# Nanobody recognition of an ABC transporter domain-containing protein

Target, an ABC transporter domain-containing protein (possibly a single domain of it): MIQIKNVKKEFIQGQERTEVLRGVELTVEEGEFVAVMGPSGSGKSTLLQLLGGLDLPTDGEILIDGHQLSEMNEKERTIFRRKQIGFVFQNYQLLPTLTVEENVAFPLHADGRLTKENQQTVVELLEAVGLNGLGRKRASLLSGGQQQRVAIARALVNQPSVLLADEPTGNLDRHRAEDILALMCKFNRESKQTIIMVTHDIFAAGFADRIILFKDGVIDQVISRKDDDYAQYVANFMA

Starting nanobody, numbered sequentially along the chain: DVQLVESGGGLVQPGGSLRLSCAASESISSLRSLAWYRQGPGEQRELVAVIRDNGNAYYADSVKGRFTISRDNAKNMVYLLMSNLRPEDTAVYYCNRIYGKPWGQGTQVTVSS

All structures and outcomes here are computed, and none has been tested by experiment.

Trial 1. The binder receives Val50Phe/Tyr58Leu in CDR2. Val50 has no steady contact, while Tyr58 lies against target Glu30 and hydrogen-bonds to it. The variant is a poorer predicted binder than the baseline, here the starting design. No reliable pose emerges; the lost hydroxyl or crowding by phenylalanine could be responsible.

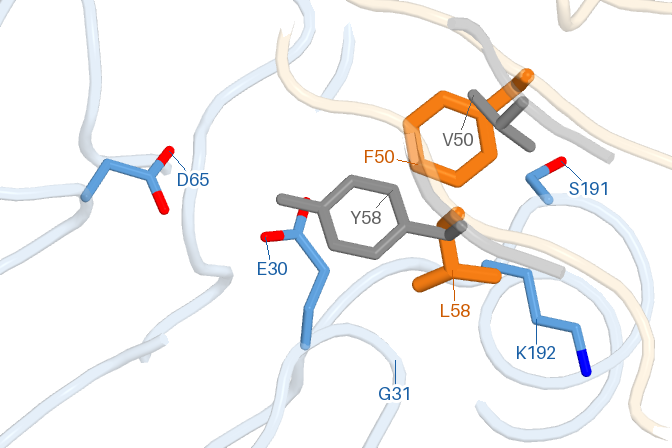
Val50Phe/Tyr58Leu near target Glu30, Asp65 and Lys192, with old side chains gray, new ones orange and target residues blue. Throughout, dashed lines are the polar contacts of just the one model drawn; the discussion ignores those that don't recur across predictions.

Trial 2. Arg52Thr/Ile98Tyr replaces a CDR2 salt bridge to target Glu30 and a CDR3 contact with target Ser191. The pair is predicted to destabilize the complex greatly, leaving its geometry uncertain. Threonine lacks arginine's charge and reach, and tyrosine may be too bulky.

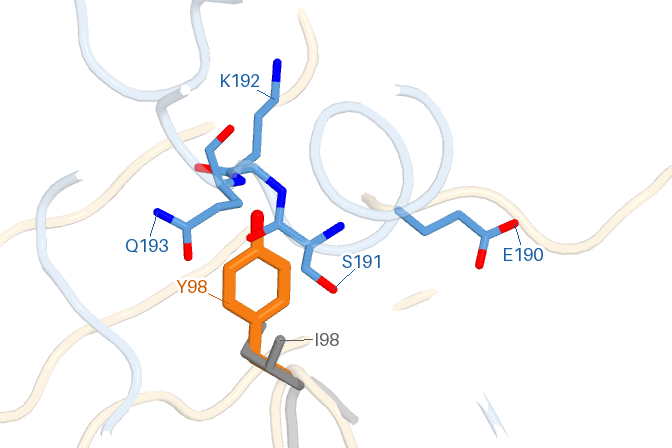
Ile98Tyr on the baseline pose, near target Ser191 and Lys192.

Trial 3. Arg97His/Ile98Leu alters CDR3. Arg97 meets a target helix, touching Gln120, hydrogen-bonding to Thr121 and forming a salt bridge with Glu124; Ile98 rests on target Ser191. A poorer predicted binder results, without a dependable pose. Histidine, shorter and mostly neutral, probably cannot sustain the salt bridge.

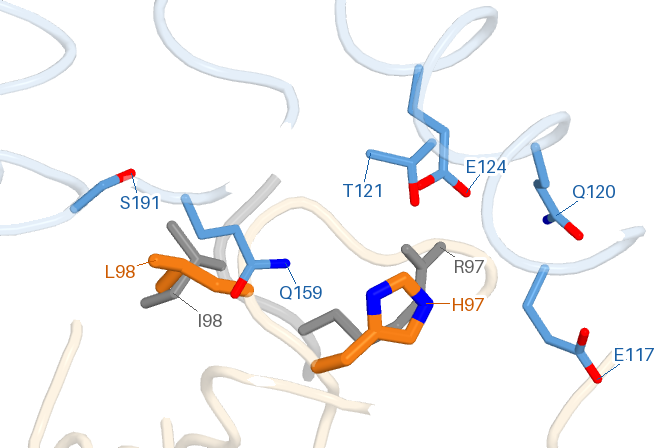
Arg97His/Ile98Leu with target Thr121, Glu124 and Ser191.

Trial 4. Tyr58Phe/Tyr99Phe removes two hydroxyls, one bonded to target Glu30 and one on the CDR3 ring that lies against target Leu125 and Phe187. The edits are predicted to destabilize the complex. With the pose unresolved, it is unclear which hydroxyl matters.

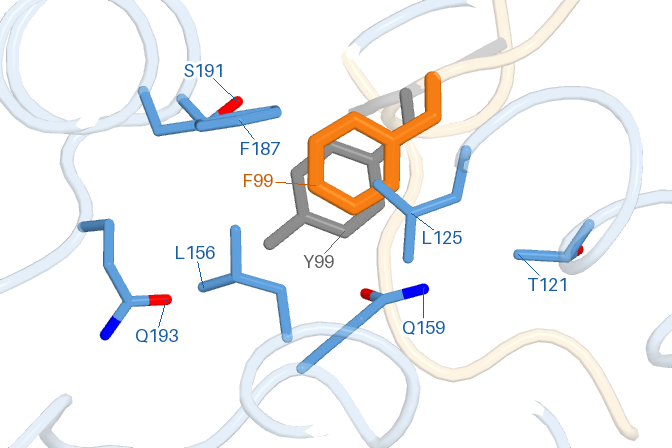
Tyr99Phe among target Leu125, Leu156 and Phe187.

Trial 5. The edits are Arg32Ser/Tyr58Asn/Ile98Asp/Tyr99Lys. Arg32, in CDR1, hydrogen-bonds to the target's Gln84 and the backbone of its Lys83 and Gln159; the others touch target Glu30, Ser191 and the Leu125/Phe187 patch, respectively. This is a much poorer predicted binder, with no clear placement. Serine likely falls short of arginine's partners, and charges are costly to bury in place of hydrophobic groups.

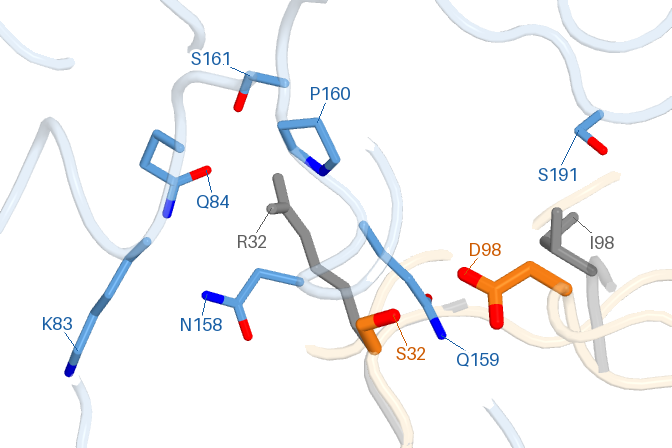
Arg32Ser/Ile98Asp on the baseline pose, near target Lys83, Gln159 and Ser191.

Trial 6. In Ser30Asn/Arg97Pro, the CDR1 serine only grazes target Arg113 and Glu117, whereas the arginine engages target Gln120, Thr121 and Glu124. Predicted binding is poorer, and the pose is uncertain. Proline cannot form the salt bridge and may distort CDR3.

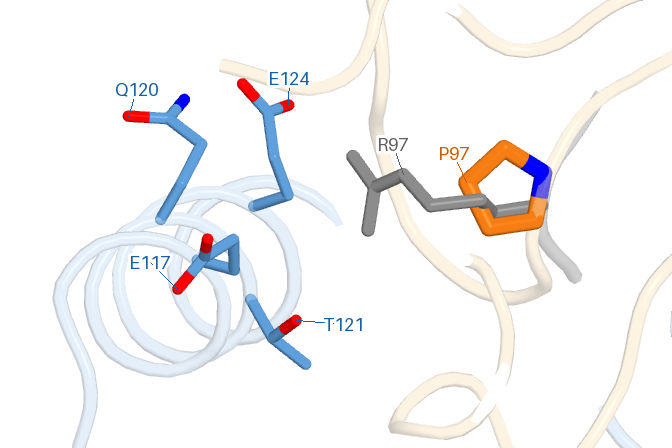
Arg97Pro beside target Gln120, Thr121 and Glu124.

Trial 7. Tyr58Ala/Lys101Gln replaces the ring on target Glu30 and a CDR3 lysine that pairs with target Glu127 and bonds through its backbone to target Glu124. The edits are predicted to stabilize the complex greatly and become the baseline. Ala58 sits against target Lys192, and Gln101 keeps the backbone bond without the salt bridge. Binder Leu47 gains target Glu190, and binder Asn56 bonds to target Asp65. Since leucine, phenylalanine and asparagine at 58 all appeared in poorer variants, a very small side chain may let the binder settle closer, though neither edit is isolated.

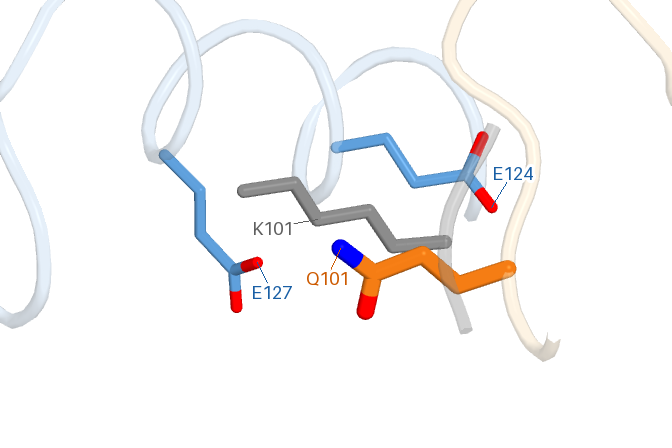
Lys101Gln with target Glu124 and Glu127.

Trial 8. Next comes Arg52Tyr/Asn56Asp/Tyr99Phe/Gly100Arg. Arg52 now only brushes the target around Glu30 and Gln159, Asn56 bonds to target Asp65, Tyr99 covers target Leu125 and Phe187, and Gly100 skims target Glu124. The model predicts a greatly destabilized complex and cannot place the binder reliably. Repulsion between binder Asp56 and target Asp65 is one plausible cause.

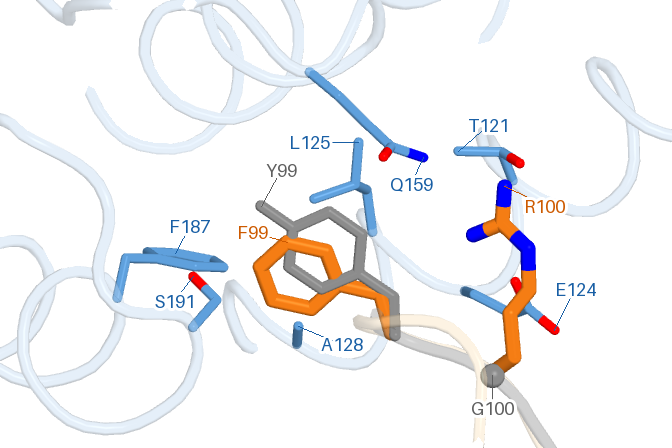
Tyr99Phe/Gly100Arg on the baseline pose, near target Glu124, Leu125 and Phe187.

Trial 9. Arg32Lys/Asn56Arg changes two hydrogen-bond donors. Arg32 bonds to the backbone of target Lys83 and Asn158 but lies near the like charge of target Arg113; Asn56 bonds to target Asp65. The variant is a better predicted binder and is carried forward. Lys32 keeps both backbone bonds without the close approach to Arg113, Arg56 forms a salt bridge with Asp65, and the binder's framework Tyr37 bonds to the backbone of target Glu190. Better charge matching at either site could explain the gain.

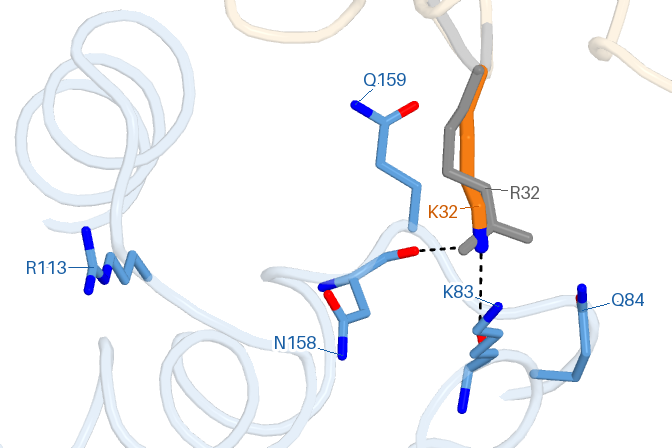
Arg32Lys with target Lys83, Arg113, Asn158 and Gln159.

Trial 10. Arg56Tyr/Ile98Gly exchanges the partners of target Asp65 and Ser191. Predicted binding is far poorer, with no trustworthy pose. Tyrosine cannot replace the ion pair, and glycine probably leaves a gap while loosening CDR3.

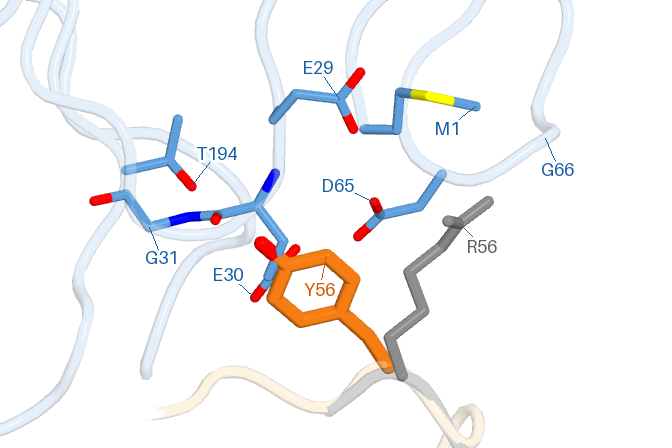
Arg56Tyr on the baseline pose, near target Glu30 and Asp65.

Trial 11. The edits are Lys32Thr/Asn54Arg/Arg97Tyr/Tyr99Phe. Lys32 bonds to the target backbone, Asn54 in CDR2 grazes target Asp65, Arg97 pairs with target Glu124, and Tyr99 contacts target Leu125 and Phe187. Together they are predicted to destabilize the complex severely. No pose is convincing, but losing two long cationic anchors is a likely contributor.

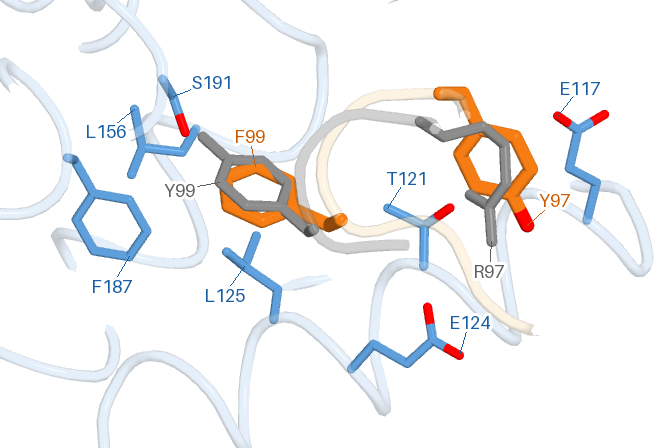
Arg97Tyr/Tyr99Phe with target Glu124, Leu125 and Phe187.

Trial 12. Ser33Ile/Arg56Asn/Gly100Phe/Gln101Lys involves all three CDRs. Ser33 bonds to target Gln159 through both backbone and side chain, Arg56 pairs with target Asp65, Gly100 skims target Glu124, and the Gln101 backbone bonds to target Gln120 and Glu124. The result is a poorer predicted binder. Ile33 keeps only the backbone bond, and Asn56 reduces a salt bridge to a hydrogen bond. Phe100 reaches Gln120 and Lys101 regains target Glu127, but binder Arg97 loses Glu124. Binder Arg52 also shifts from the backbone of target Ser191 and Lys192 to that of Gln159 and Pro160. The added contacts apparently do not repay these losses.

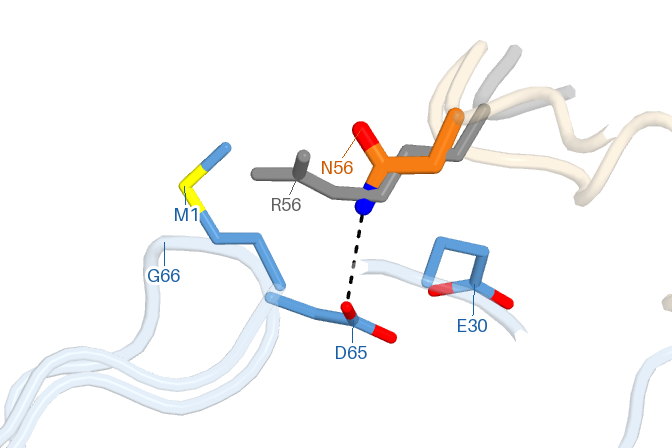
Arg56Asn near target Glu30 and Asp65.

Trial 13. In Ser33Leu/Ala57Lys, the serine holds target Gln159 with two hydrogen bonds, and the CDR2 alanine hardly reaches target Glu30. A much poorer predicted binder emerges. Leu33 touches Gln159 but makes neither bond, Lys57 forms no salt bridge, and binder Arg52 shifts as in trial 12. Both trials suggest that a bulky hydrophobic group at 33 disturbs this polar contact.

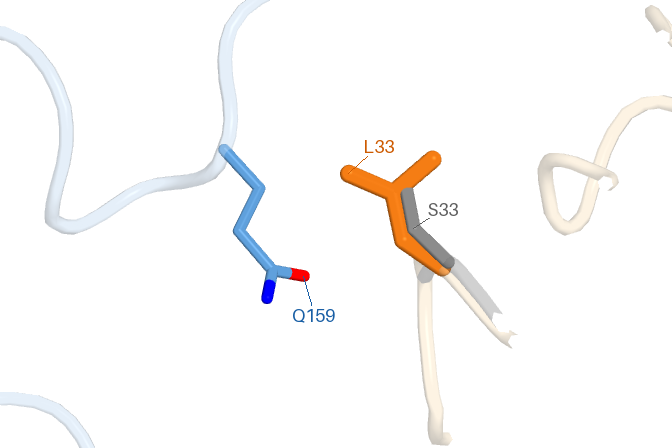
Ser33Leu beside target Gln159.

Trial 14. Lys32Tyr/Ser33Asp/Arg56Glu/Tyr59Ser changes residues that engage, in order, the target's Lys83 and Asn158 backbone, Gln159, Asp65 and Lys192. The set is predicted to destabilize the complex greatly, and the pose is undefined. Glu56 would face an acidic target surface, while Tyr32 lacks the ammonium group that suits backbone carbonyls.

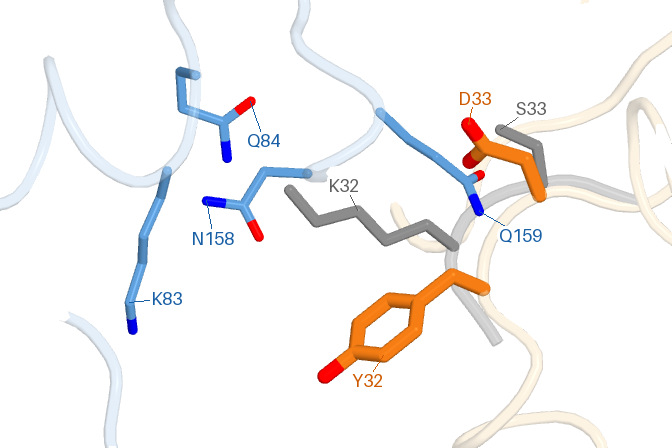
Lys32Tyr/Ser33Asp on the baseline pose, near target Lys83, Asn158 and Gln159.

Trial 15. The edits are Ser30Gly/Leu31Ile/Asn54Asp/Tyr99Trp. Ser30 and Leu31 graze target Glu117, Asn54 grazes target Asp65, and Tyr99 lies on target Leu125 and Phe187. This combination is predicted to stabilize the complex and becomes the baseline. The first three new residues make no steady contact, while Trp99 spans target Thr121, Leu125, Leu156, Gln159 and Phe187. Binder Arg56 adds a salt bridge to target Glu30. The larger ring plausibly fills this hydrophobic site better, although its contribution is not isolated.

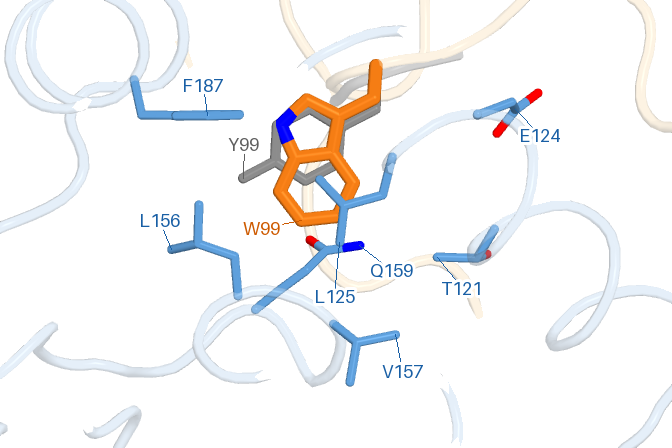
Tyr99Trp among target Thr121, Leu125, Leu156, Gln159 and Phe187.

Trial 16. Arg52Gln/Tyr59Phe alters CDR2. Arg52 now pairs with target Glu30 and bonds to the backbone of target Ser191 and Lys192, while the Tyr59 backbone also bonds to Lys192. The variant is a far poorer predicted binder with no dependable pose. Phenylalanine could keep a backbone bond, so the lost arginine is the likelier cause.

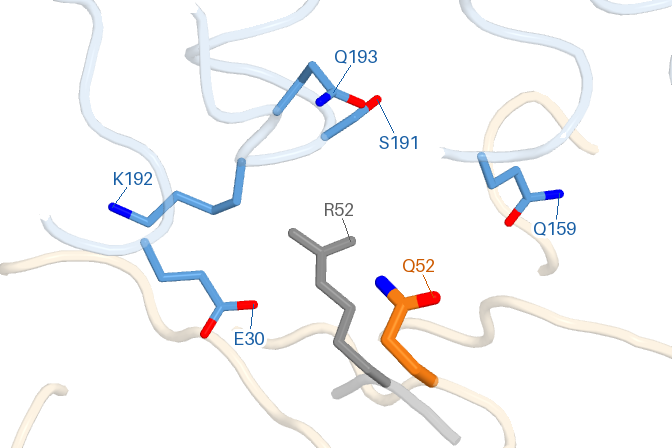
Arg52Gln with target Glu30, Ser191 and Lys192.

Trial 17. Lys32Gln/Arg52Met neutralizes the lysine bonded to the backbone of target Lys83, Asn158 and Gln159, and the arginine linking target Glu30, Ser191 and Lys192. A large destabilization is predicted, and the pose is unresolved. Both replacements are fairly long, which suggests that reach without charge is insufficient.

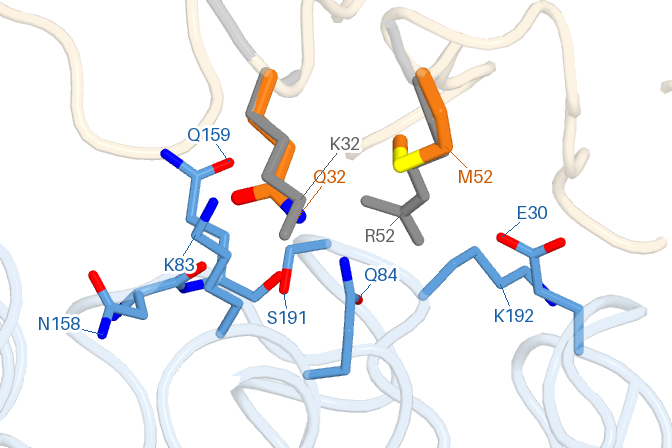
Lys32Gln/Arg52Met on the baseline pose, near target Glu30, Lys83, Gln159 and Lys192.

The best design comes from trial 15 and retains the edits of trials 7 and 9. It is a far better predicted binder than the start, with a confidently modelled interface.

Final sequence: DVQLVESGGGLVQPGGSLRLSCAASESISGIKSLAWYRQGPGEQRELVAVIRDDGRAAYADSVKGRFTISRDNAKNMVYLLMSNLRPEDTAVYYCNRIWGQPWGQGTQVTVSS

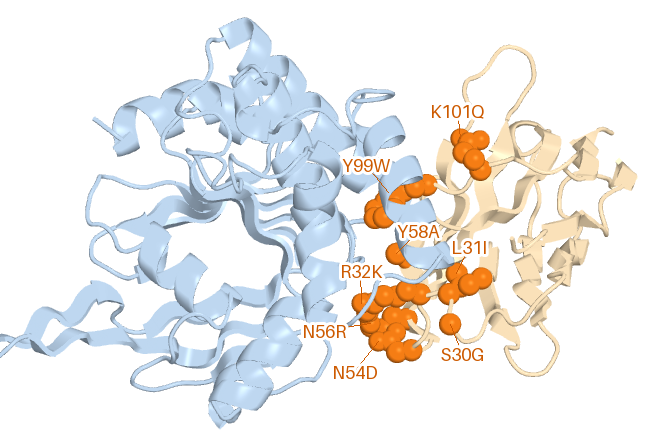
The final complex, with the target pale blue, the binder pale orange and side chains that differ from the start as orange spheres.

Every trial combines edits, so preferences at single positions remain inferences. The predictions favor a large aromatic, tryptophan, at binder position 99, against the target's helical residues Leu125, Leu156 and Phe187, with Ile98 alongside on target Gln159 and Ser191. They favor binder arginines at 52 and 56 for the target's acidic loop residues Glu30 and Asp65, and at 97 for its Glu124. In CDR1, lysine at 32 suits the target backbone at Lys83, Asn158 and Gln159, and a small polar serine at 33 suits Gln159. Around target Glu190 to Lys192, a small Ala58 accompanies contacts from binder Tyr37, Leu47, Val50 and Tyr59. Glutamine serves at 101, where a salt bridge to target Glu127 appears dispensable. The predictions disfavor removing the positive charges at 32, 52, 56 and 97, placing an acid at 56, adding hydrophobic bulk at 33, and putting charged or tiny residues in the packing site at 98 and 99.